The target is a DUF4123 domain-containing protein.

Target sequence: MHDMPLGSAMTKIPSPGPALDDAQSRGWGAWLVLDPGCHPQAIQQLYSTDPDSEKNLLFLDSPLEHMHELSPRFAAVRSGTAMLTWLESHDPPGWGMILASDAPAGEVLAHLRSLLLVKAGGEDVIFRIWDGRILSRICEAMPEEVPLLLGPVRRVLTRTEEESWVLIDRQDPPHAPFGTSTARQCPWYLFSSRHDEIFRDGRARTVARNIVFTLYGDEPETGPAALPDGESLLAFAVRHVDRGLALGLNGERSLELFVRCCLLHGESFPDVDTMPGLRPFAARTMDEDAAVAAMLTICTQGDAHG

Starting minibinder sequence: MDEKEKKEFLEEFLEIYKEFLREPFSFLKENDGGIISLKRFEERYQKKKKKAIIRFIELFLKR

Predicted structure:
């Protein structure tokens, strides 16, 4: 059996298969919400493994329609498909979530679209409702929000920020019939100081996730070749983003360059004994622009094979 | 255009498109709370899309 439940609506699970099998045995529909930004091959994999399944762009018929190139895909899915196998084996950070519901696909989709913009401090903000890591943190910290966030969705199967599988289960049925009461004018959901508090310490992981996406773009089949034993690319990136921040780098591109240098030259980069030109950077006597220039110089010289 | 030139054109086109999308995906994930200002994001997205369109036009005008 599994770990203790994380809250009244959320449970750690070893894998998504059994909960998805159960939902399908009940006659419920199931859908993958896939973030195309998680992996350079994610969209290609989705369309090649199940070309005939119905797919929708989440951003269509929404305030984000004009940015459809960035849209998560909402795709019918069944237990045991090649796409789900690919996701489980690759586990790209922030790939999305799997939904199950007895509601029609159109109502589930309309609900998700209604949450794409929320209010925060009186401002319209894009909410990444499709990001299971974000959704699971909110649902863990604020279980009373689960009915509002899931709407007609009965189950969410996704990965947490800690890389665990979770089931978010709406245990009570919706109060109103589908299609009659849940078509709210976007934006309707409020991000409060409680939401801000939940996410106060996440910058390093956010930057690391963006770096990981870029690194897969360079080596799409395998990612970079030289990882420490037993460390995921995300864990490596988080650790070295933290180191780069401690060395005074603040820009995302600066931090990406630093992580790339750590991959190329090793865990101890900048090694001032072998790279004396980086001694001012290691000593933090150099501003960020100068540090970037020095790293670019050293990394291009270090790329030369020898 | 021969086959070699068609392949090079397609590769250049795809590189421009890939670069266009890379940074907007990063912008979208920049805020740790899973949210980002719509106005700020649209401004950055449109700037990158405009730059990509110009690069596509320049690529086509080389022909």
């Amino acid at each position: 059996m599994h770990d203790m439940p994380l809250g009244s609506a959320m449970t750690k699970i070893p894998s998504p298969g059994p909960a998805l099998d159960d939902a399908q045995s009940r006659g419920w529909g199931a859908w993958l919400v896939l973030d195309p930004g998680c992996h350079p091959q994610a969209i290609q994999q989705l369309y090649s493994t199940d070309p005939d399944s119905e797919k929708n762009l989440l951003f269509l018929d929404s305030p984000l329609e004009h940015m459809h190139e960035l849209s998560p895909r909402f795709a019918a899915v069944r237990s045991g498909t090649a796409m789900l196998t690919w996701l489980e084996s690759h586990d790209p950070p922030g790939w999305g979530m799997i939904l199950a519901s007895d509601a029609p696909a159109g109502e589930v989709l309309a609900h998700l679209r209604s949450l794409l913009l929320v209010k925060a401090g009186g401002e319209d903000v894009i909410f990444r409702i499709w990001d299971g890591r974000i959704l699971s943190r909110i649902c863990e910290a604020m279980p009373e929000e689960v009915p509002l966030l899931l709407g007609p969705v009965r189950r969410v199967l996704t990965r947490t920020e800690e890389e665990s599988w979770v089931l978010i289960d709406r245990q009570d049925p919706p109060h109103a019939p589908f299609g009659t009461s849940t078509a709210r004018q976007c934006p309707w959901y409020l991000f409060s100081s409680r939401h801000d508090e939940i996410f106060r310490d996440g910058r390093a992981r956010t930057v690391a996730r963006n770096i990981v996406f870029t690194l897969y773009g360079d080596e799409p089949e395998t990612g970079p070749a030289a990882l420490p034993d037993g460390e995921s690319l995300l864990a490596f990136a988080v650790r070295h983003v933290d180191r780069g921040l401690a060395l005074g780098l603040n820009g995302e591109r600066s931090l990406e360059l630093f992580v790339r240098c750590c991959l190329l030259h090793g865990e101890s980069f900048p090694d001032v004994d072998t790279m004396p030109g980086l001694r001012p950077f290691a000593a933090r006597t150099m501003d960020e622009d100068a540090a970037v220039a020095a790293m670019l110089t050293i990394c291009t010289q270090g790329d030369a094979h020898g | 255009m021969d086959e070699k030139e068609k392949k090079e054109f397609l590769e250049e086109f795809l590189e421009i498109y890939k670069e266009f999308l890379r940074e907007p995906f990063s912008f979208l994930k920049e805020n740790d709370g899973g949210i980002i200002s719509l106005k700020r994001f649209e401004e950055r997205y449109q700037k990158k899309k405009k730059k990509a369109i110009i690069r596509f036009i320049e690529l086509f005008l080389k022909r």

All structures and binding effects described here are computed predictions; none has been measured.

The first variant makes the binder substitutions Glu15→Ser and Ile36→Val, which together are predicted to be harmless. Position 15, in the first helix, has no lasting contact with the target in either form. In the loop between the helices, valine keeps isoleucine's packing and backbone hydrogen bond with target Ile126, which may explain the tolerance, although binder Leu38 loses its backbone bond to target Asp124. The starting design remains the incumbent, the best design so far and the basis for the next variant.

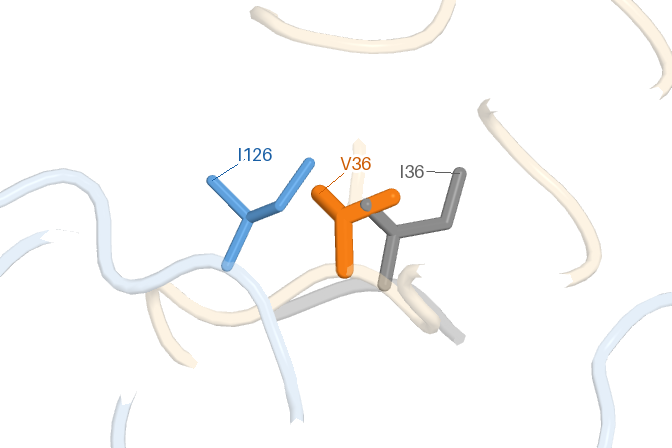
Ile36→Val beside target Ile126, with the old side chain in gray, the new one in orange and the target in blue. Only one of the repeated predictions is pictured each time, with dashes for its possible hydrogen bonds; a bond that most other predictions lack is treated as absent in the text.

With Asp32→Glu and Phe41→Gly, the modelled interaction gets weaker. In the binder's second helix, Phe41 rests against target Met67, Leu70 and Ile126, a hydrophobic patch that glycine has no side chain to cover. In the loop, Glu32 lies against target Phe199, giving up aspartate's hydrogen bond to target Thr206. Losing the ring is the likelier cause, but the two effects cannot be separated.

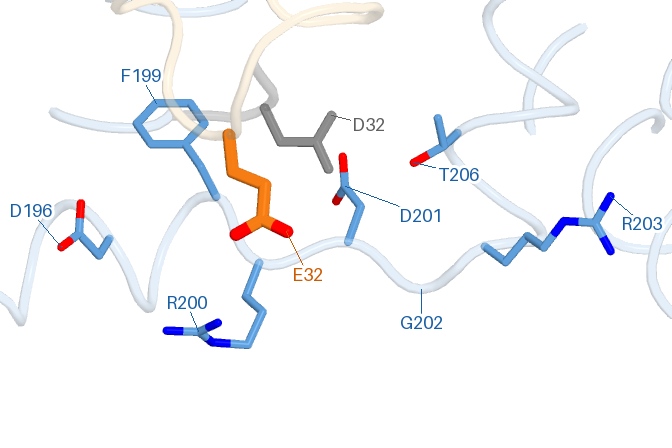
Asp32→Glu among target residues including Phe199, Gly202 and Thr206.

Pairing Asp32→Asn with Tyr45→Trp has a strongly negative predicted effect. The variant cannot be placed reliably on the target, so only the old contacts offer clues. Binder Tyr45 covers target Met67 and Leu70 while hydrogen bonding to target Glu69 and the backbone of His66. The bulkier tryptophan may not reproduce that arrangement, and asparagine also removes a negative charge from the loop.

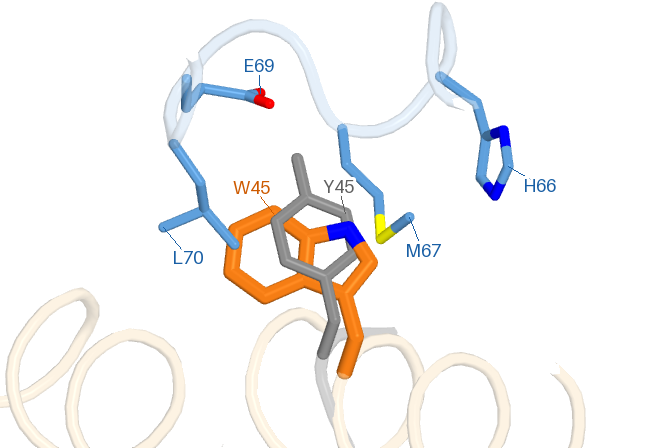
Tyr45→Trp with target His66, Met67, Glu69 and Leu70.

Leu21→Val with Glu42→Gly is predicted to be very harmful, and again no dependable binding mode emerges. In the incumbent, Leu21 leans on target Glu69, while Glu42 hydrogen bonds to target His66 and lies against Met67. Both replacements are shorter and less favorable in a helix, so they could cost both contacts and helix stability.

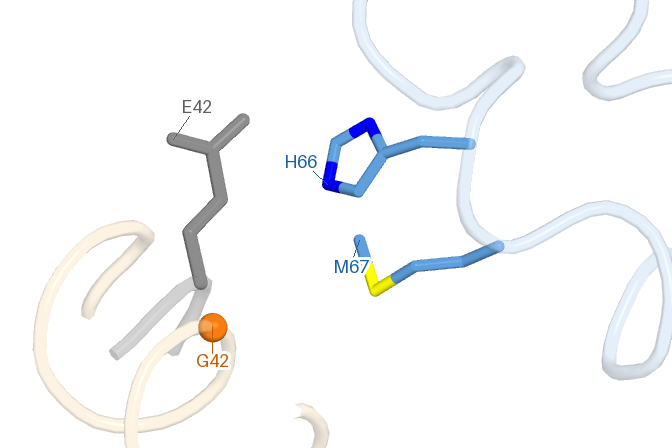
Glu42→Gly next to target His66 and Met67.

The next variant carries Lys29→Arg and Glu30→Gln, and the modelled interaction gets stronger. Binder Lys29 forms a salt bridge with target Asp35 and a hydrogen bond to the backbone of target Gly37. Arginine keeps the bridge, settles against target Gly37 and Cys38, and bonds to the backbone of Pro93, plausibly because its broad guanidinium group can serve several acceptors. Position 30 only grazes the target either way, though removing its charge may contribute. This variant becomes the incumbent.

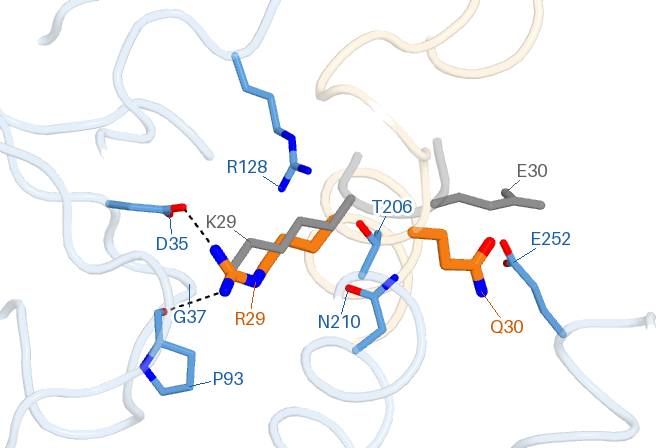
Lys29→Arg and Glu30→Gln with target residues including Asp35, Gly37, Pro93 and Thr206.

For Leu21→Ile and Gln30→Glu, the predicted effect is strongly negative. Isoleucine, branched closer to the backbone, only brushes target Glu69, where leucine sits snugly. The restored Glu30 makes a backbone hydrogen bond to target Arg128. Poorer packing at position 21 would fit the earlier valine result, but the returning charge could also matter.

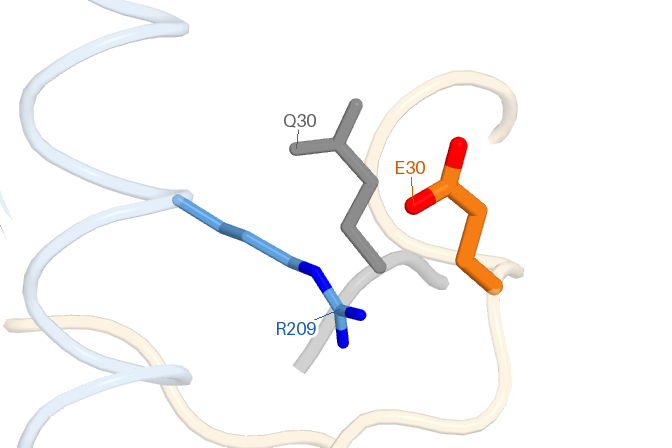
Gln30→Glu shown with target Arg209.

When Phe20→Lys accompanies Asp32→Asn, the modelled interaction gets much weaker, and the binder has no trustworthy placement. Binder Phe20 lies against target Glu69, so lysine might look like a natural salt-bridge partner, but a flexible charged chain may be a poor substitute for a flat ring. Binder Asp32 touches the target only lightly in the incumbent, so its contacts say little about its share of the loss.

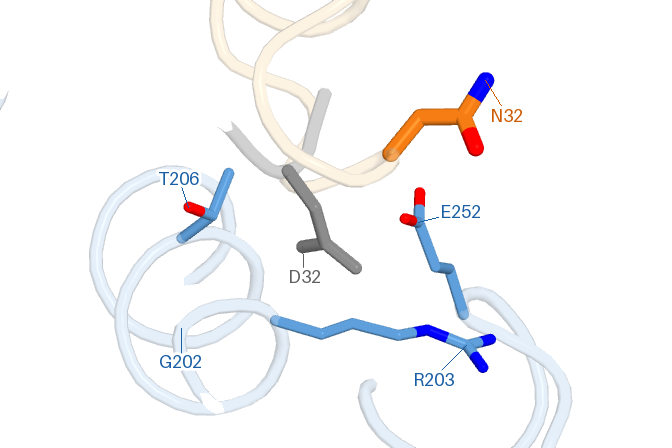
Asp32→Asn, overlaid on the incumbent's pose, near target Gly202, Arg203, Thr206 and Glu252.

Ser37→Asp and Phe41→Tyr are together predicted to be very harmful. Tyrosine retains phenylalanine's contacts with target Met67, Leu70 and Ile126. Binder Ser37 skims target Glu123 and Val125, whereas aspartate brings a negative charge close to target Glu123 and Glu252. Repulsion is a reasonable explanation, although placing tyrosine's hydroxyl in a hydrophobic patch may carry its own cost.

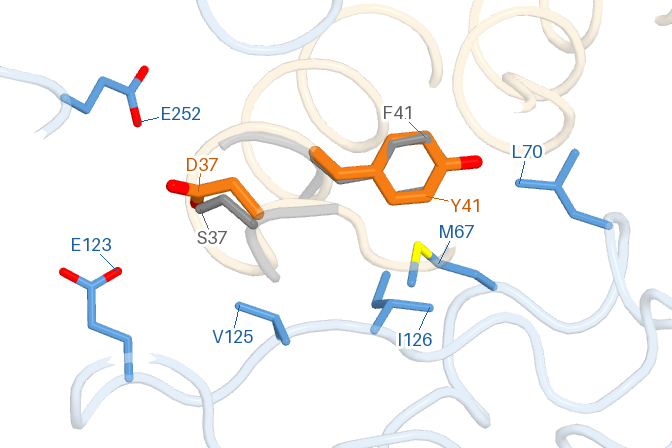
Ser37→Asp and Phe41→Tyr with target Met67, Leu70, Glu123, Val125, Ile126 and Glu252.

Combining Gly33→Ile with Ile36→Glu gives a large negative predicted effect and leaves the binder's position uncertain. Binder Gly33 lies just within reach of target Ile134, Phe191 and Phe199, and Ile36 pairs its backbone with target Ile126. A branched residue may restrict the loop's shape, while glutamate would put a charge beside a hydrophobic side chain.

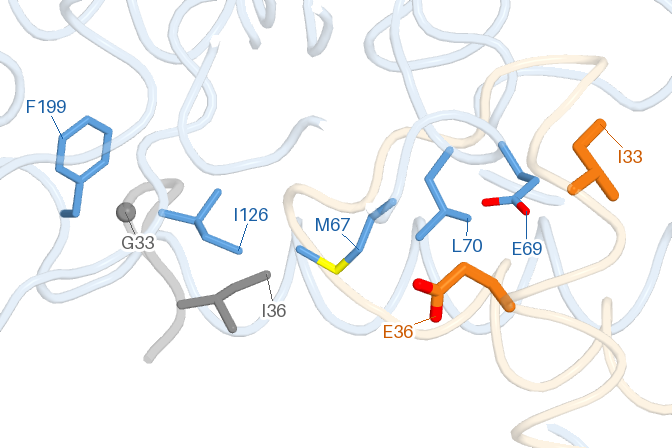
Gly33→Ile and Ile36→Glu, overlaid on the incumbent's pose, with target residues including Ile126 and Phe199.

Asn31→Gly with Ile35→Tyr is predicted to be helpful. Binder Ile35 contacts target Val125, Phe127 and Phe191. Tyrosine keeps Val125 and Phe191, extends to target Ala120, Phe199 and Arg203, and hydrogen bonds to both the side chain and backbone of target Asp196. A ring with a polar tip seems well matched to this partly hydrophobic, partly charged site. Position 31 makes only glancing contacts before and after, but glycine may help the loop settle, so the credit belongs to the pair. Both join Arg29 and Gln30 in the new incumbent.

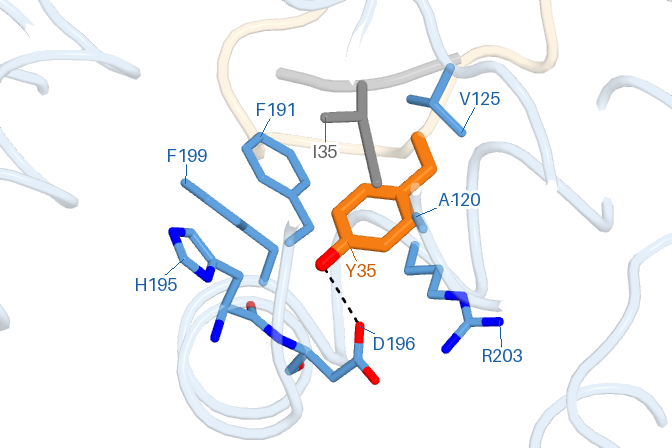
Ile35→Tyr among target residues including Val125, Phe191, Asp196 and Phe199.

On this background, Asp32→Asn and Ile36→Tyr make the modelled interaction much weaker. The binder shifts, and position 32 trades a backbone hydrogen bond to target Arg137 for contact with target Arg203. Tyr36 keeps the backbone bond to target Ile126 but loses isoleucine's packing against that residue and target Arg128. Asn32 has now appeared in three large losses, which suggests that the acid matters near these arginines, though it is never changed alone.

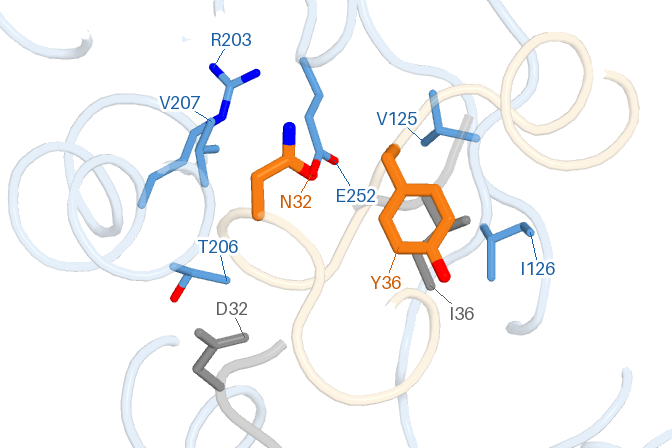
Asp32→Asn and Ile36→Tyr with target residues including Val125, Ile126 and Arg203.

The predicted effect of Ile36→Thr with Arg40→Lys is negative. In the incumbent's second helix, Arg40 forms salt bridges with target Glu252 and Glu256 and a hydrogen bond to target Thr214. Lysine has the same charge yet hardly reaches this surface, suggesting that length and hydrogen-bond geometry count. The smaller, more polar Thr36 also loses packing against target Ile126 and Arg128, so either substitution could be responsible.

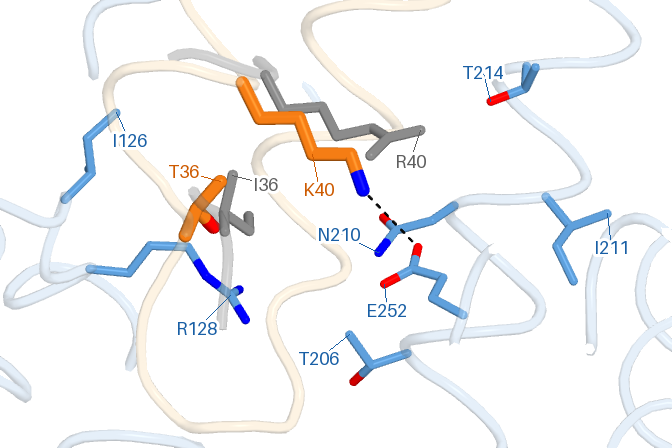
Ile36→Thr and Arg40→Lys with target residues including Ile126, Arg128, Thr214 and Glu252.

Lys18→Leu and Phe25→Ser, both in the first helix, are predicted to be very harmful as a pair. Position 18 makes no persistent target contact with either side chain. Binder Phe25 nestles against target Pro36, Gly37 and Leu70, and serine leaves only faint contact with Gly37 and Leu70. The lost nonpolar surface probably accounts for much of the drop.

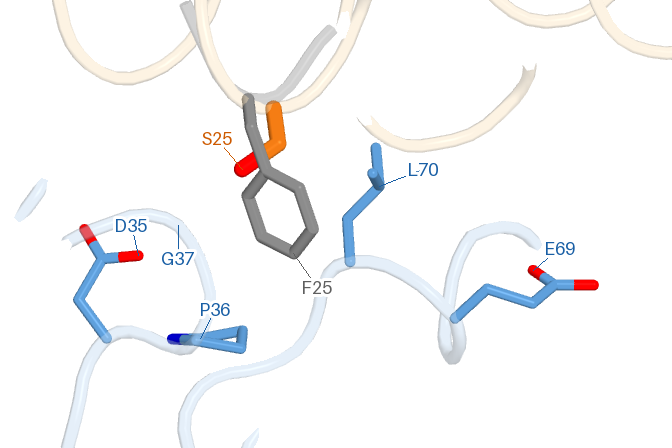
Phe25→Ser facing target Asp35, Pro36, Gly37, Glu69 and Leu70.

With Arg22→Ser and Gly33→Leu, the modelled interaction gets weaker. Position 22 has no stable partner on the target before or after. Leu33 gains packing against target Phe199, but its binder neighbors Asp32 and Gly34 lose their backbone hydrogen bonds to target Arg137 and Arg128, respectively. As the isoleucine variant also hints, bulk at position 33 may disturb the loop more than an added contact can repay.

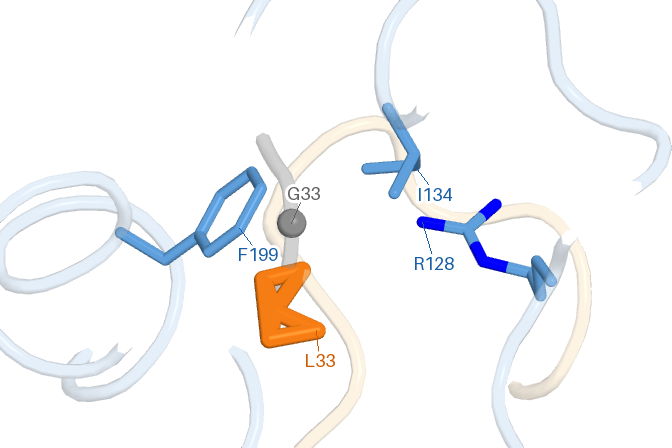
Gly33→Leu near target Arg128, Ile134 and Phe199.

Lys18→Leu together with Ile36→Val is predicted to be harmful. Position 18 again has no lasting target contact. Val36 holds the backbone bond to target Ile126 but loses the packing against it and Arg128, and binder Gln30 and Asp32 lose hydrogen bonds to target Arg209 and Arg137. Valine is tolerated in the first variant, so either the remodelled loop depends more on isoleucine or Leu18 has a cost that the contacts do not show. The incumbent stays.

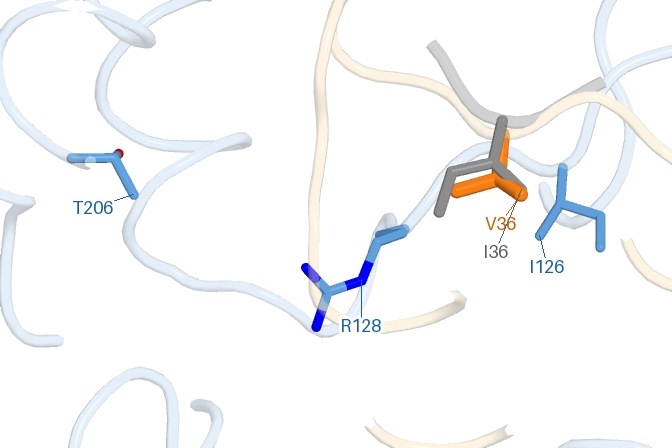
Ile36→Val with target Ile126, Arg128 and Thr206.

The best design overall carries Lys29→Arg, Glu30→Gln, Asn31→Gly and Ile35→Tyr. Its modelled interaction is much stronger than that of the starting design, and its interface is predicted with confidence.

Final sequence: MDEKEKKEFLEEFLEIYKEFLREPFSFLRQGDGGYISLKRFEERYQKKKKKAIIRFIELFLKR

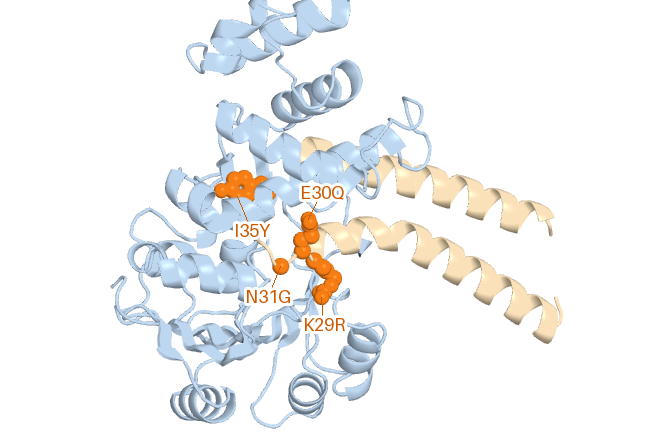
The final complex, with the target in pale blue, the binder in pale orange and the side chains that differ from the start as orange spheres.

The predictions favor a binder that covers the target's nonpolar surface around Met67, Leu70 and Ile126 with large side chains from both helices. Binder Leu21, Phe25, Leu28, Leu38, Phe41 and Tyr45 provide that cover, with Phe20 and Glu42 at its edge. At the acidic sites they favor arginine, with binder Arg29 facing target Asp35 and binder Arg40 facing target Glu252 and Glu256.

In the binder's loop, the preferred pattern is glutamine at 30, glycine at 31 and 33, aspartate at 32, tyrosine at 35 to reach target Asp196, and isoleucine at 36 to pack and pair backbones with target Ile126.

Because the substitutions come in pairs, lessons about single positions remain inferences. With that caution, the predictions argue against stripping rings from the binder's helices, putting β-branched residues at 21, adding bulk at 33, or replacing Asp32. They also disfavor polar or aromatic residues at 36 and an acid at 37, close to the target's glutamates.